User: The target is a phage holin from Holdemania, possibly a single domain of it.

Target sequence: MLEFISTHIMEFGWTCIVGILAMLYKTIQKNFKKVLADNQNMKFGVQAVLHDRLIQKCTYIIQRGHVTTDDLDELEELNKPYKALGGNGTVKTALEKVKQLPLK

Starting nanobody, numbered sequentially: QVQLQESGGGLVQAGDSLRLSCAASGRSLGYYAVGWFRQAPGKEREFVAGISLSGRRTHYADFVKGRFTISRDNVKNTVYLQMNSLKPEDTAVYYCAAMKWSGDYDIEDDYDYWGQGTQVTVSS

Here is the predicted structure of the unmutated complex.
Amino acid sequence: MLEFISTHIMEFGWTCIVGILAMLYKTIQKNFKKVLADNQNMKFGVQAVLHDRLIQKCTYIIQRGHVTTDDLDELEELNKPYKALGGNGTVKTALEKVKQLPLK
Amino acid sequence: QVQLQESGGGLVQAGDSLRLSCAASGRSLGYYAVGWFRQAPGKEREFVAGISLSGRRTHYADFVKGRFTISRDNVKNTVYLQMNSLKPEDTAVYYCAAMKWSGDYDIEDDYDYWGQGTQVTVSS
Repeated sequence: MLEFISTHIMEFGWTCIVGILAMLYKTIQKNFKKVLADNQNMKFGVQAVLHDRLIQKCTYIIQRGHVTTDDLDELEELNKPYKALGGNGTVKTALEKVKQLPLK
Repeated sequence: QVQLQESGGGLVQAGDSLRLSCAASGRSLGYYAVGWFRQAPGKEREFVAGISLSGRRTHYADFVKGRFTISRDNVKNTVYLQMNSLKPEDTAVYYCAAMKWSGDYDIEDDYDYWGQGTQVTVSS
């Protein structure tokens, strides 16, 4: 009986290691799925905020009738992440109109 | 739509200073971010420095940090590269370039307009 347990200690050790690795894998996979879902929600939220901010800023500048280099820098800083997140053509059209305004 | 012309290159001694100018015509440089690149003989063109449309943000390659200063004067429609403490390895043709919409300052494909270049030679 003692000899049998001694002979199988390596099997028990290996089974425990495999079990621990399986638990770690499941935990990592669960956390990874949650991170992906949170990332998608943040992407859509940030994209919506950037869209509204970009449209508001372009509309103001167009109504003002001229653009400054500071305005263009600020628009570019907002537009770069907006495009990377899959931004739409409505913002692109507004930005092109802003660049046609006189520079002050 | 915008044409760029570099000037101010020449032969200088190691440790000297030199100021390059990139003058624009056809349209105001205020609509563009501007970068400087350089190409030594037998080497690929590499990024040196870049400046935002307002001039408030600047970017430098690691090898030039602390020695070169990029600036712009939109009234004169010109961008400058002040090069101090020049070394023989700074010998190259220097190009200015402008991009219509901001991209990565160190990616030459993001630049839409290029100048012809000015030769800078630093002797030991």

Advisor: All structures and binding effects described here come from computational prediction, not laboratory measurement.

User: What does the binder mutation G55Y do?

Advisor: G55Y is expected to reduce affinity. Gly55, in CDR2, only grazes the target's Asp73, and the tyrosine mutant cannot be placed reliably on the target. The loop may need glycine's small size or backbone flexibility, though the contacts do not establish this.

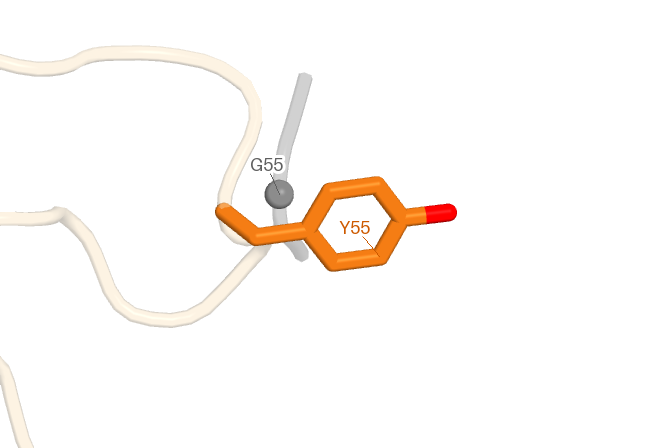
G55Y, with the old side chain gray and the new one orange; target residues are blue in close-ups, but none is near enough to appear here. These views use one predicted model apiece and draw its polar contacts as dashes; the text goes by what most predictions agree on, which may be fewer bonds.

User: What about S54I, next door?

Advisor: S54I gives a predicted loss. The binder's Ser54 rests against target Thr69 and hydrogen-bonds to target Asp73 through both backbone and side chain. With isoleucine, no dependable binding arrangement emerges. It lacks the hydroxyl, and its branched bulk may fit poorly here.

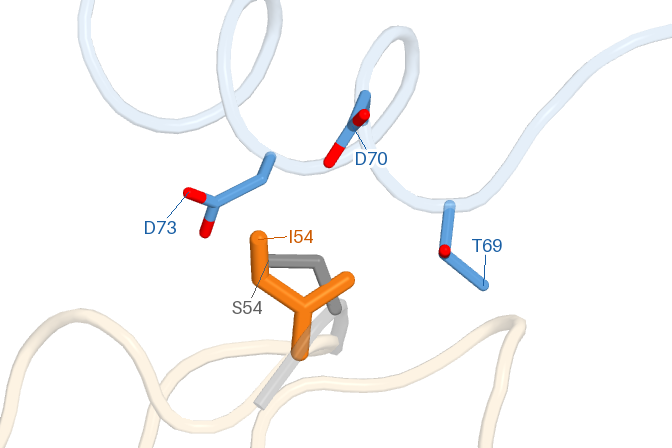
S54I beside target Thr69, Asp70 and Asp73.

User: And S54P together with K100Y?

Advisor: Predicted affinity is about unchanged, so the starting design remains the baseline. Pro54 lies against target Asp73, but the hydrogen bonds to that aspartate from binder positions 52, 53 and 54 disappear. In CDR3, Tyr100 keeps the backbone hydrogen bond to target Lys99, adds a hydrogen bond to target Glu96 and leans on both. Gains in one loop may offset losses in the other, but the pair does not separate them.

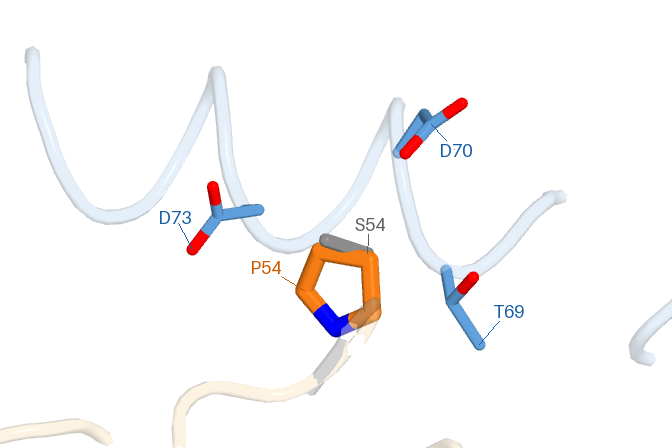
S54P with target Thr69, Asp70 and Asp73.

User: How does the mutant with S52T and K100G fare?

Advisor: It is predicted to bind about as well as the baseline. The binder's Thr52 retains a hydroxyl and the hydrogen bond to target Asp73, while Gly100 gives up the backbone bond to target Lys99. Elsewhere, binder Trp101 gains contact with target Leu72, and binder Arg57 loses its packing and salt bridge with Asp73. Neither mutation is kept.

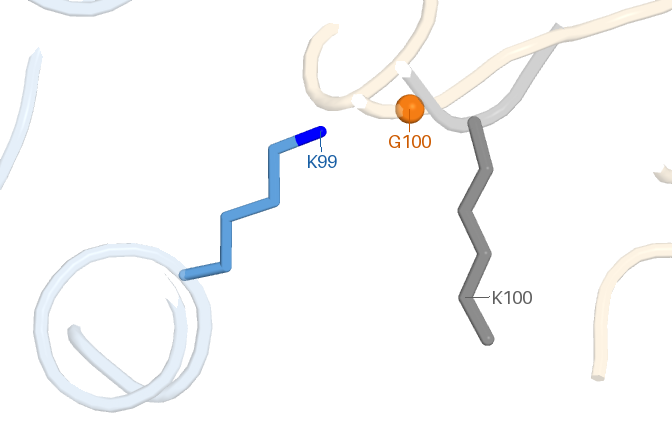
K100G near target Lys99.

User: What happens with G55D and D104K?

Advisor: A loss is predicted for this pair. The binder's Asp104 forms a salt bridge with target Lys80, whereas the mutant has no trustworthy placement. Lys104 could repel Lys80, and Asp55 could strain the binder's loop or repel target Asp73. Either mutation, or both, could be responsible.

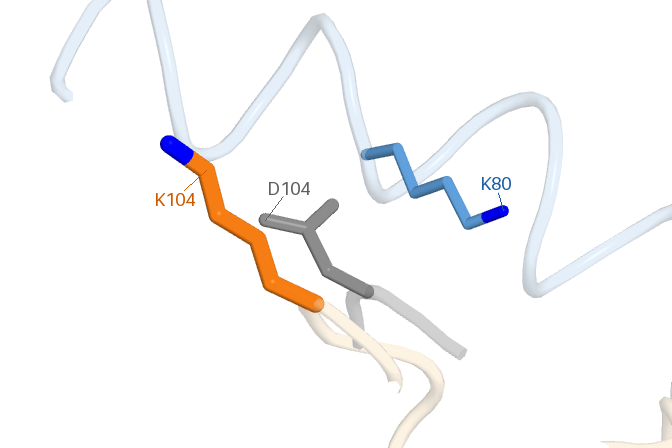
D104K near target Lys80.

User: What does S54R do?

Advisor: S54R is expected to reduce affinity. Serine's close fit with target Thr69 and Asp73 gives way to a complex too uncertain to interpret. A positive charge might seem suited to this acidic patch, but arginine, like isoleucine, is probably too large for a spot that accommodates serine or compact proline.

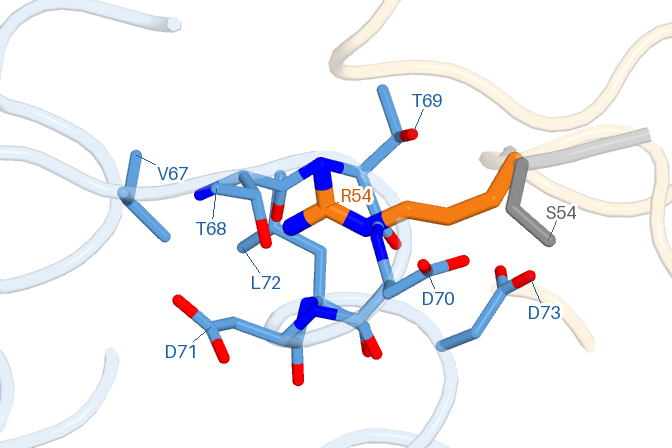
S54R overlaid on the earlier design's pose, with target residues including Thr69, Asp70 and Asp73.

User: And G30R, in CDR1?

Advisor: The result is a predicted loss. The binder's Gly30 sits at the fringe of target Thr69, Leu72 and Leu103, and the arginine mutant finds no convincing position on the target. Crowding or a changed loop shape is a plausible cause.

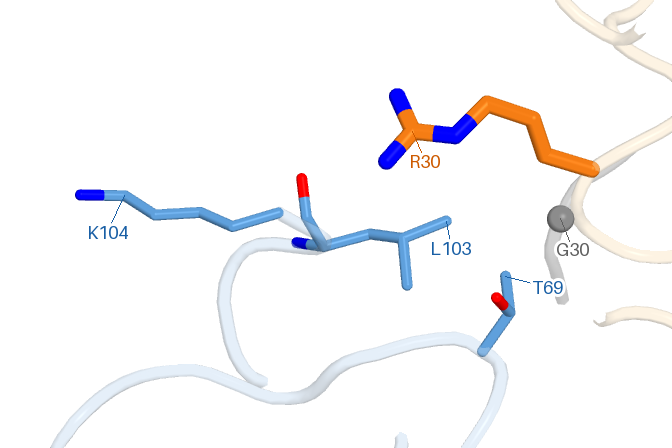
G30R with target Thr69, Leu103 and Lys104.

User: How about D104Y?

Advisor: D104Y makes little difference to predicted affinity and is not kept. The salt bridge to target Lys80 disappears, and the tyrosine finds no lasting partner. Binder Arg57 and Trp101 also stop packing against target Asp73 and Lys99, respectively. The Lys80 bridge therefore looks dispensable, perhaps because water competes well for such charges.

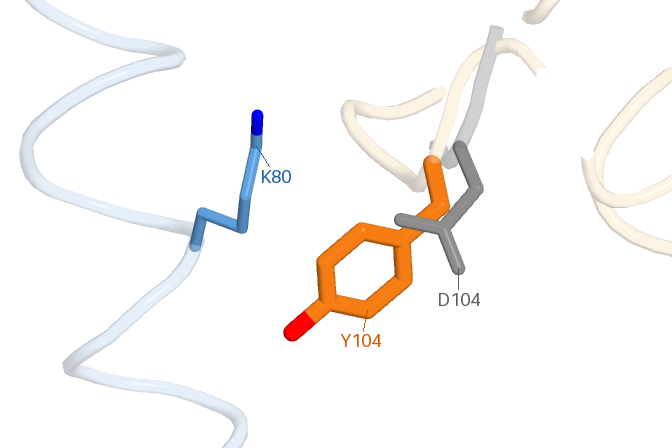
D104Y near target Lys80.

User: What comes of R56K?

Advisor: R56K brings a predicted gain and becomes the baseline. Lysine forms a salt bridge with target Asp70 just as arginine does, and the only other change is that binder Arg57 no longer packs against target Asp73. The contacts do not explain the improvement.

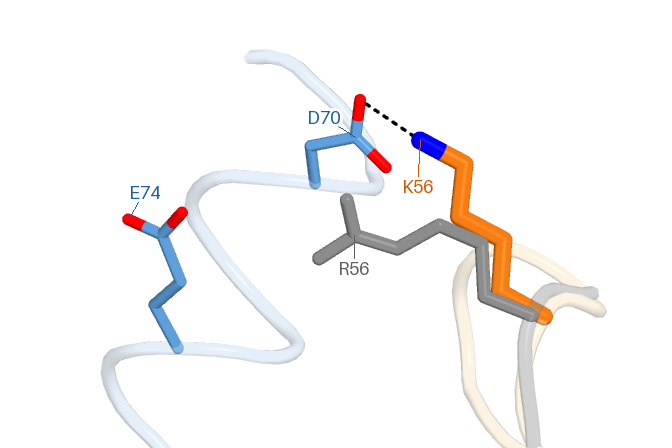
R56K with target Asp70 and Glu74.

User: What does L53F do on that baseline?

Advisor: L53F is expected to enhance affinity greatly, and it is carried forward with R56K. The binder's Leu53 side chain rests on target Leu72, whereas phenylalanine spreads across Thr69, Leu72, Asp73 and Glu76 while keeping the backbone hydrogen bond to Asp73. Binder Trp101 also gains contact with target Leu72 and Leu75. The broad, flat ring probably covers successive turns of this helix more completely than leucine can.

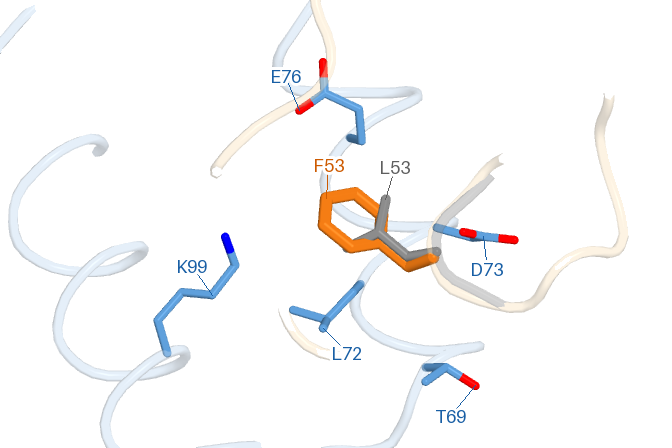
L53F among target Thr69, Leu72, Asp73, Glu76 and Lys99.

User: What about Y31D?

Advisor: Y31D leads to a predicted loss, so tyrosine stays. In the baseline, the binder's Tyr31 lies against target Lys99 and Leu103 and hydrogen-bonds to the backbone of target Leu101 and Leu103. Aspartate retains only the bond from its own backbone to Lys99. It seems too short to reach the target's terminal loop, and it has no ring to bury there.

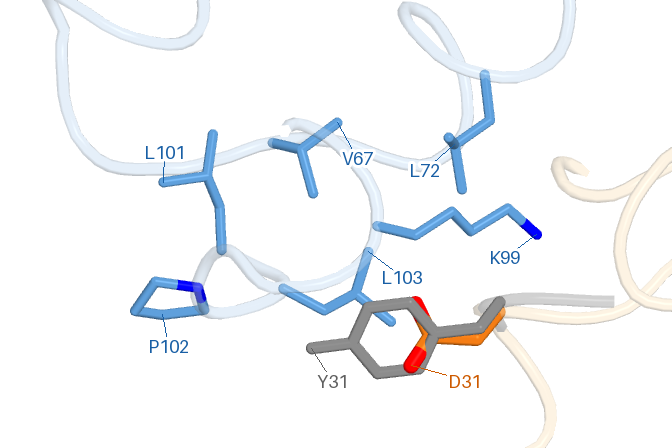
Y31D with target residues including Lys99, Leu101, Pro102 and Leu103.

User: How do K100S and S102F do together?

Advisor: They yield a predicted gain, and both join the baseline. The binder's Ser100 preserves the backbone hydrogen bond to target Lys99. Phe102 trades serine's hydrogen bonds to target Glu76 for packing across target Leu75, Glu76, Leu95 and Lys99.

Neighbouring contacts shift too. Binder Trp101 leaves target Leu72 and Leu75 and picks up Glu96, binder Tyr105 settles against target Glu76, and binder Tyr31 loses its packing with Lys99. Burying a ring between the target's helices is a plausible source of the gain, but neither mutation is tested alone.

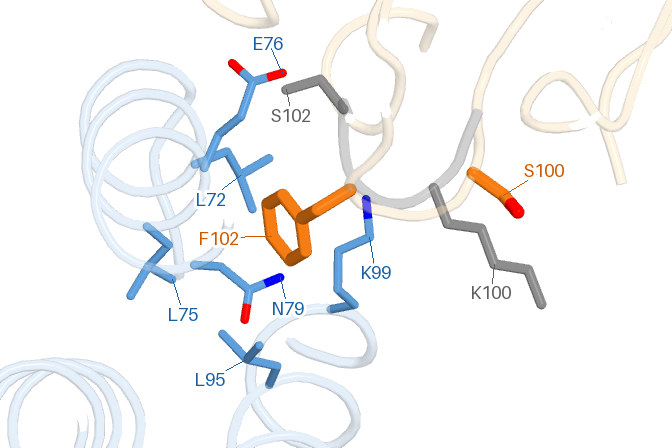
S102F and K100S with target residues including Leu75, Glu76, Leu95 and Lys99.

User: What is the effect of F53I?

Advisor: F53I causes a large predicted loss, and phenylalanine is retained. Isoleucine still meets target Thr69 and Leu72 and keeps the backbone bond to Asp73, but loses the ring's packing against Asp73 and Glu76. Binder Trp101 also parts from target Lys99. New contacts from binder Ser54 to target Asp73 and binder Phe102 to target Asn79 apparently do not compensate. Together with the leucine comparison, this suggests that the site rewards an aromatic ring's reach beyond simple hydrophobicity.

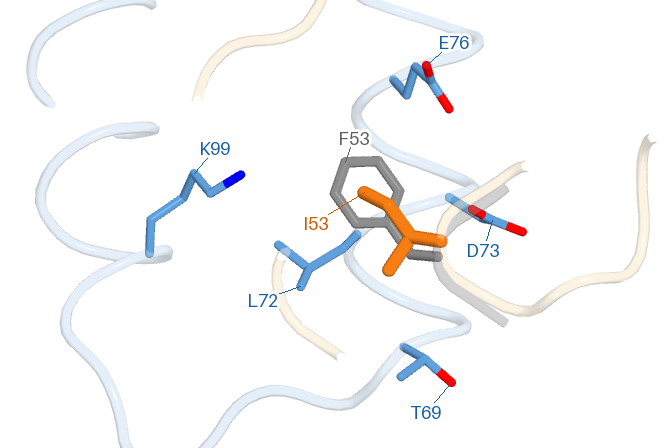
F53I among target Thr69, Leu72, Asp73, Glu76 and Lys99.

User: And W101Y?

Advisor: Expected affinity stays about level, and the baseline keeps tryptophan. Tyrosine covers target Lys92, Leu95 and Glu96 as tryptophan does, missing only Lys99. A smaller aromatic ring seems sufficient for most of this surface.

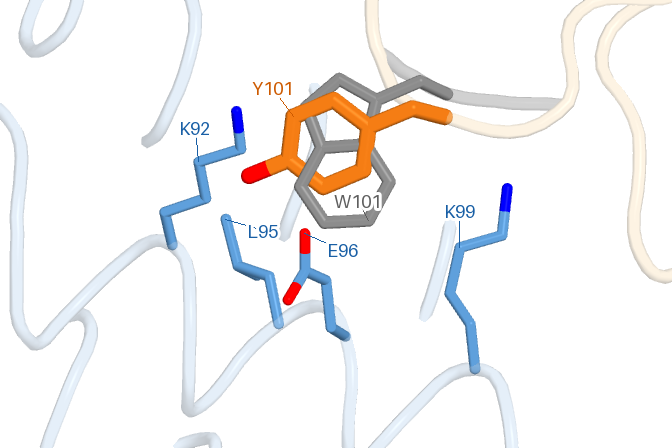
W101Y with target Lys92, Leu95, Glu96 and Lys99.

User: What does S100H change?

Advisor: S100H is predicted to be roughly neutral and is not adopted. Histidine makes the same hydrogen bond to target Lys99 as serine. That bond uses the binder's backbone, which may explain why the side chain matters little.

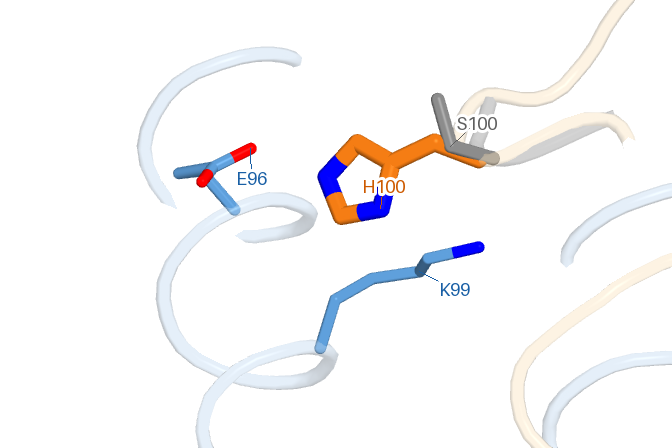
S100H near target Glu96 and Lys99.

User: What if S100H is combined with S28L?

Advisor: No appreciable change in affinity is expected, so neither is kept. The binder's Leu28 rests against target Leu103, which Ser28 only skims, and His100 again maintains the backbone bond to target Lys99. The added hydrophobic contact may be too peripheral to matter.

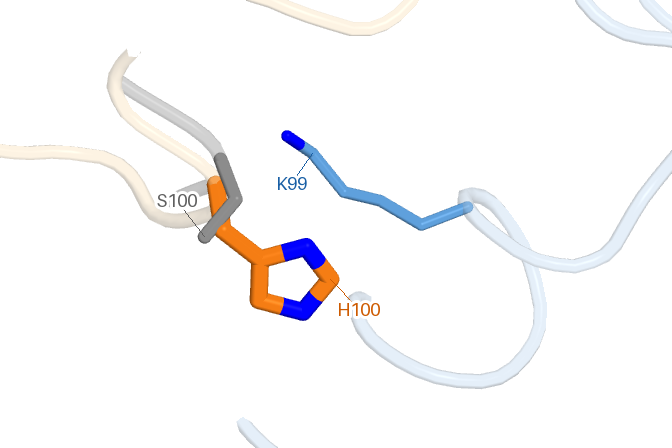
S100H beside target Lys99.

User: Which design comes out best overall?

Advisor: The best carries R56K, L53F, K100S and S102F. It shows a large predicted gain over the starting nanobody, with moderate confidence in the modelled interface.

Its sequence: QVQLQESGGGLVQAGDSLRLSCAASGRSLGYYAVGWFRQAPGKEREFVAGISFSGKRTHYADFVKGRFTISRDNVKNTVYLQMNSLKPEDTAVYYCAAMSWFGDYDIEDDYDYWGQGTQVTVSS

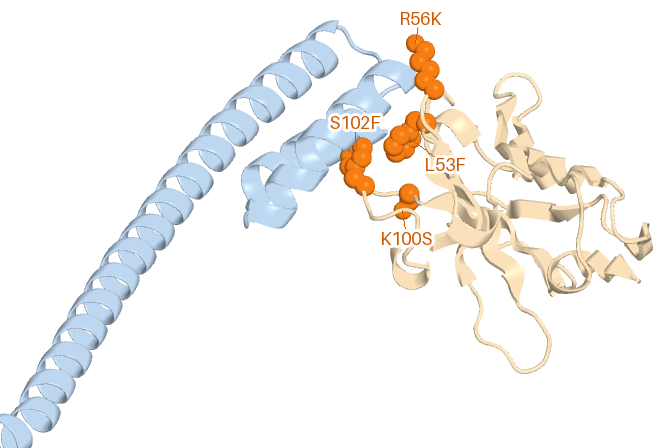
The whole final complex, with the target pale blue, the binder pale orange and side chains that differ from the start as orange spheres.

User: What does this target want from a binder?

Advisor: The predictions favor aromatic rings laid across its helices. The clearest case is binder Phe53, which covers the target from Thr69 to Glu76 and is expected to bind far better than leucine or isoleucine. Binder Phe102, favored in combination with Ser100, spans target Leu75 and Leu95, while binder position 101 accepts tryptophan or tyrosine. Binder Tyr31 holds the target's terminal loop through its ring and hydroxyl.

Around these rings, the predictions favor small hydroxyl side chains at binder positions 52 and 54, facing target Asp73, and lysine over arginine at 56, facing target Asp70. Binder Arg57 pairs with target Glu77, though no substitute is tested. Binder position 100 appears tolerant, and the salt bridge from 104 appears optional.

The changes to avoid in the binder are bulky residues at 54, large replacements for Gly30 or Gly55, the G55D and D104K pair, and removal of the ring at 31 or 53, all of which are expected to reduce affinity.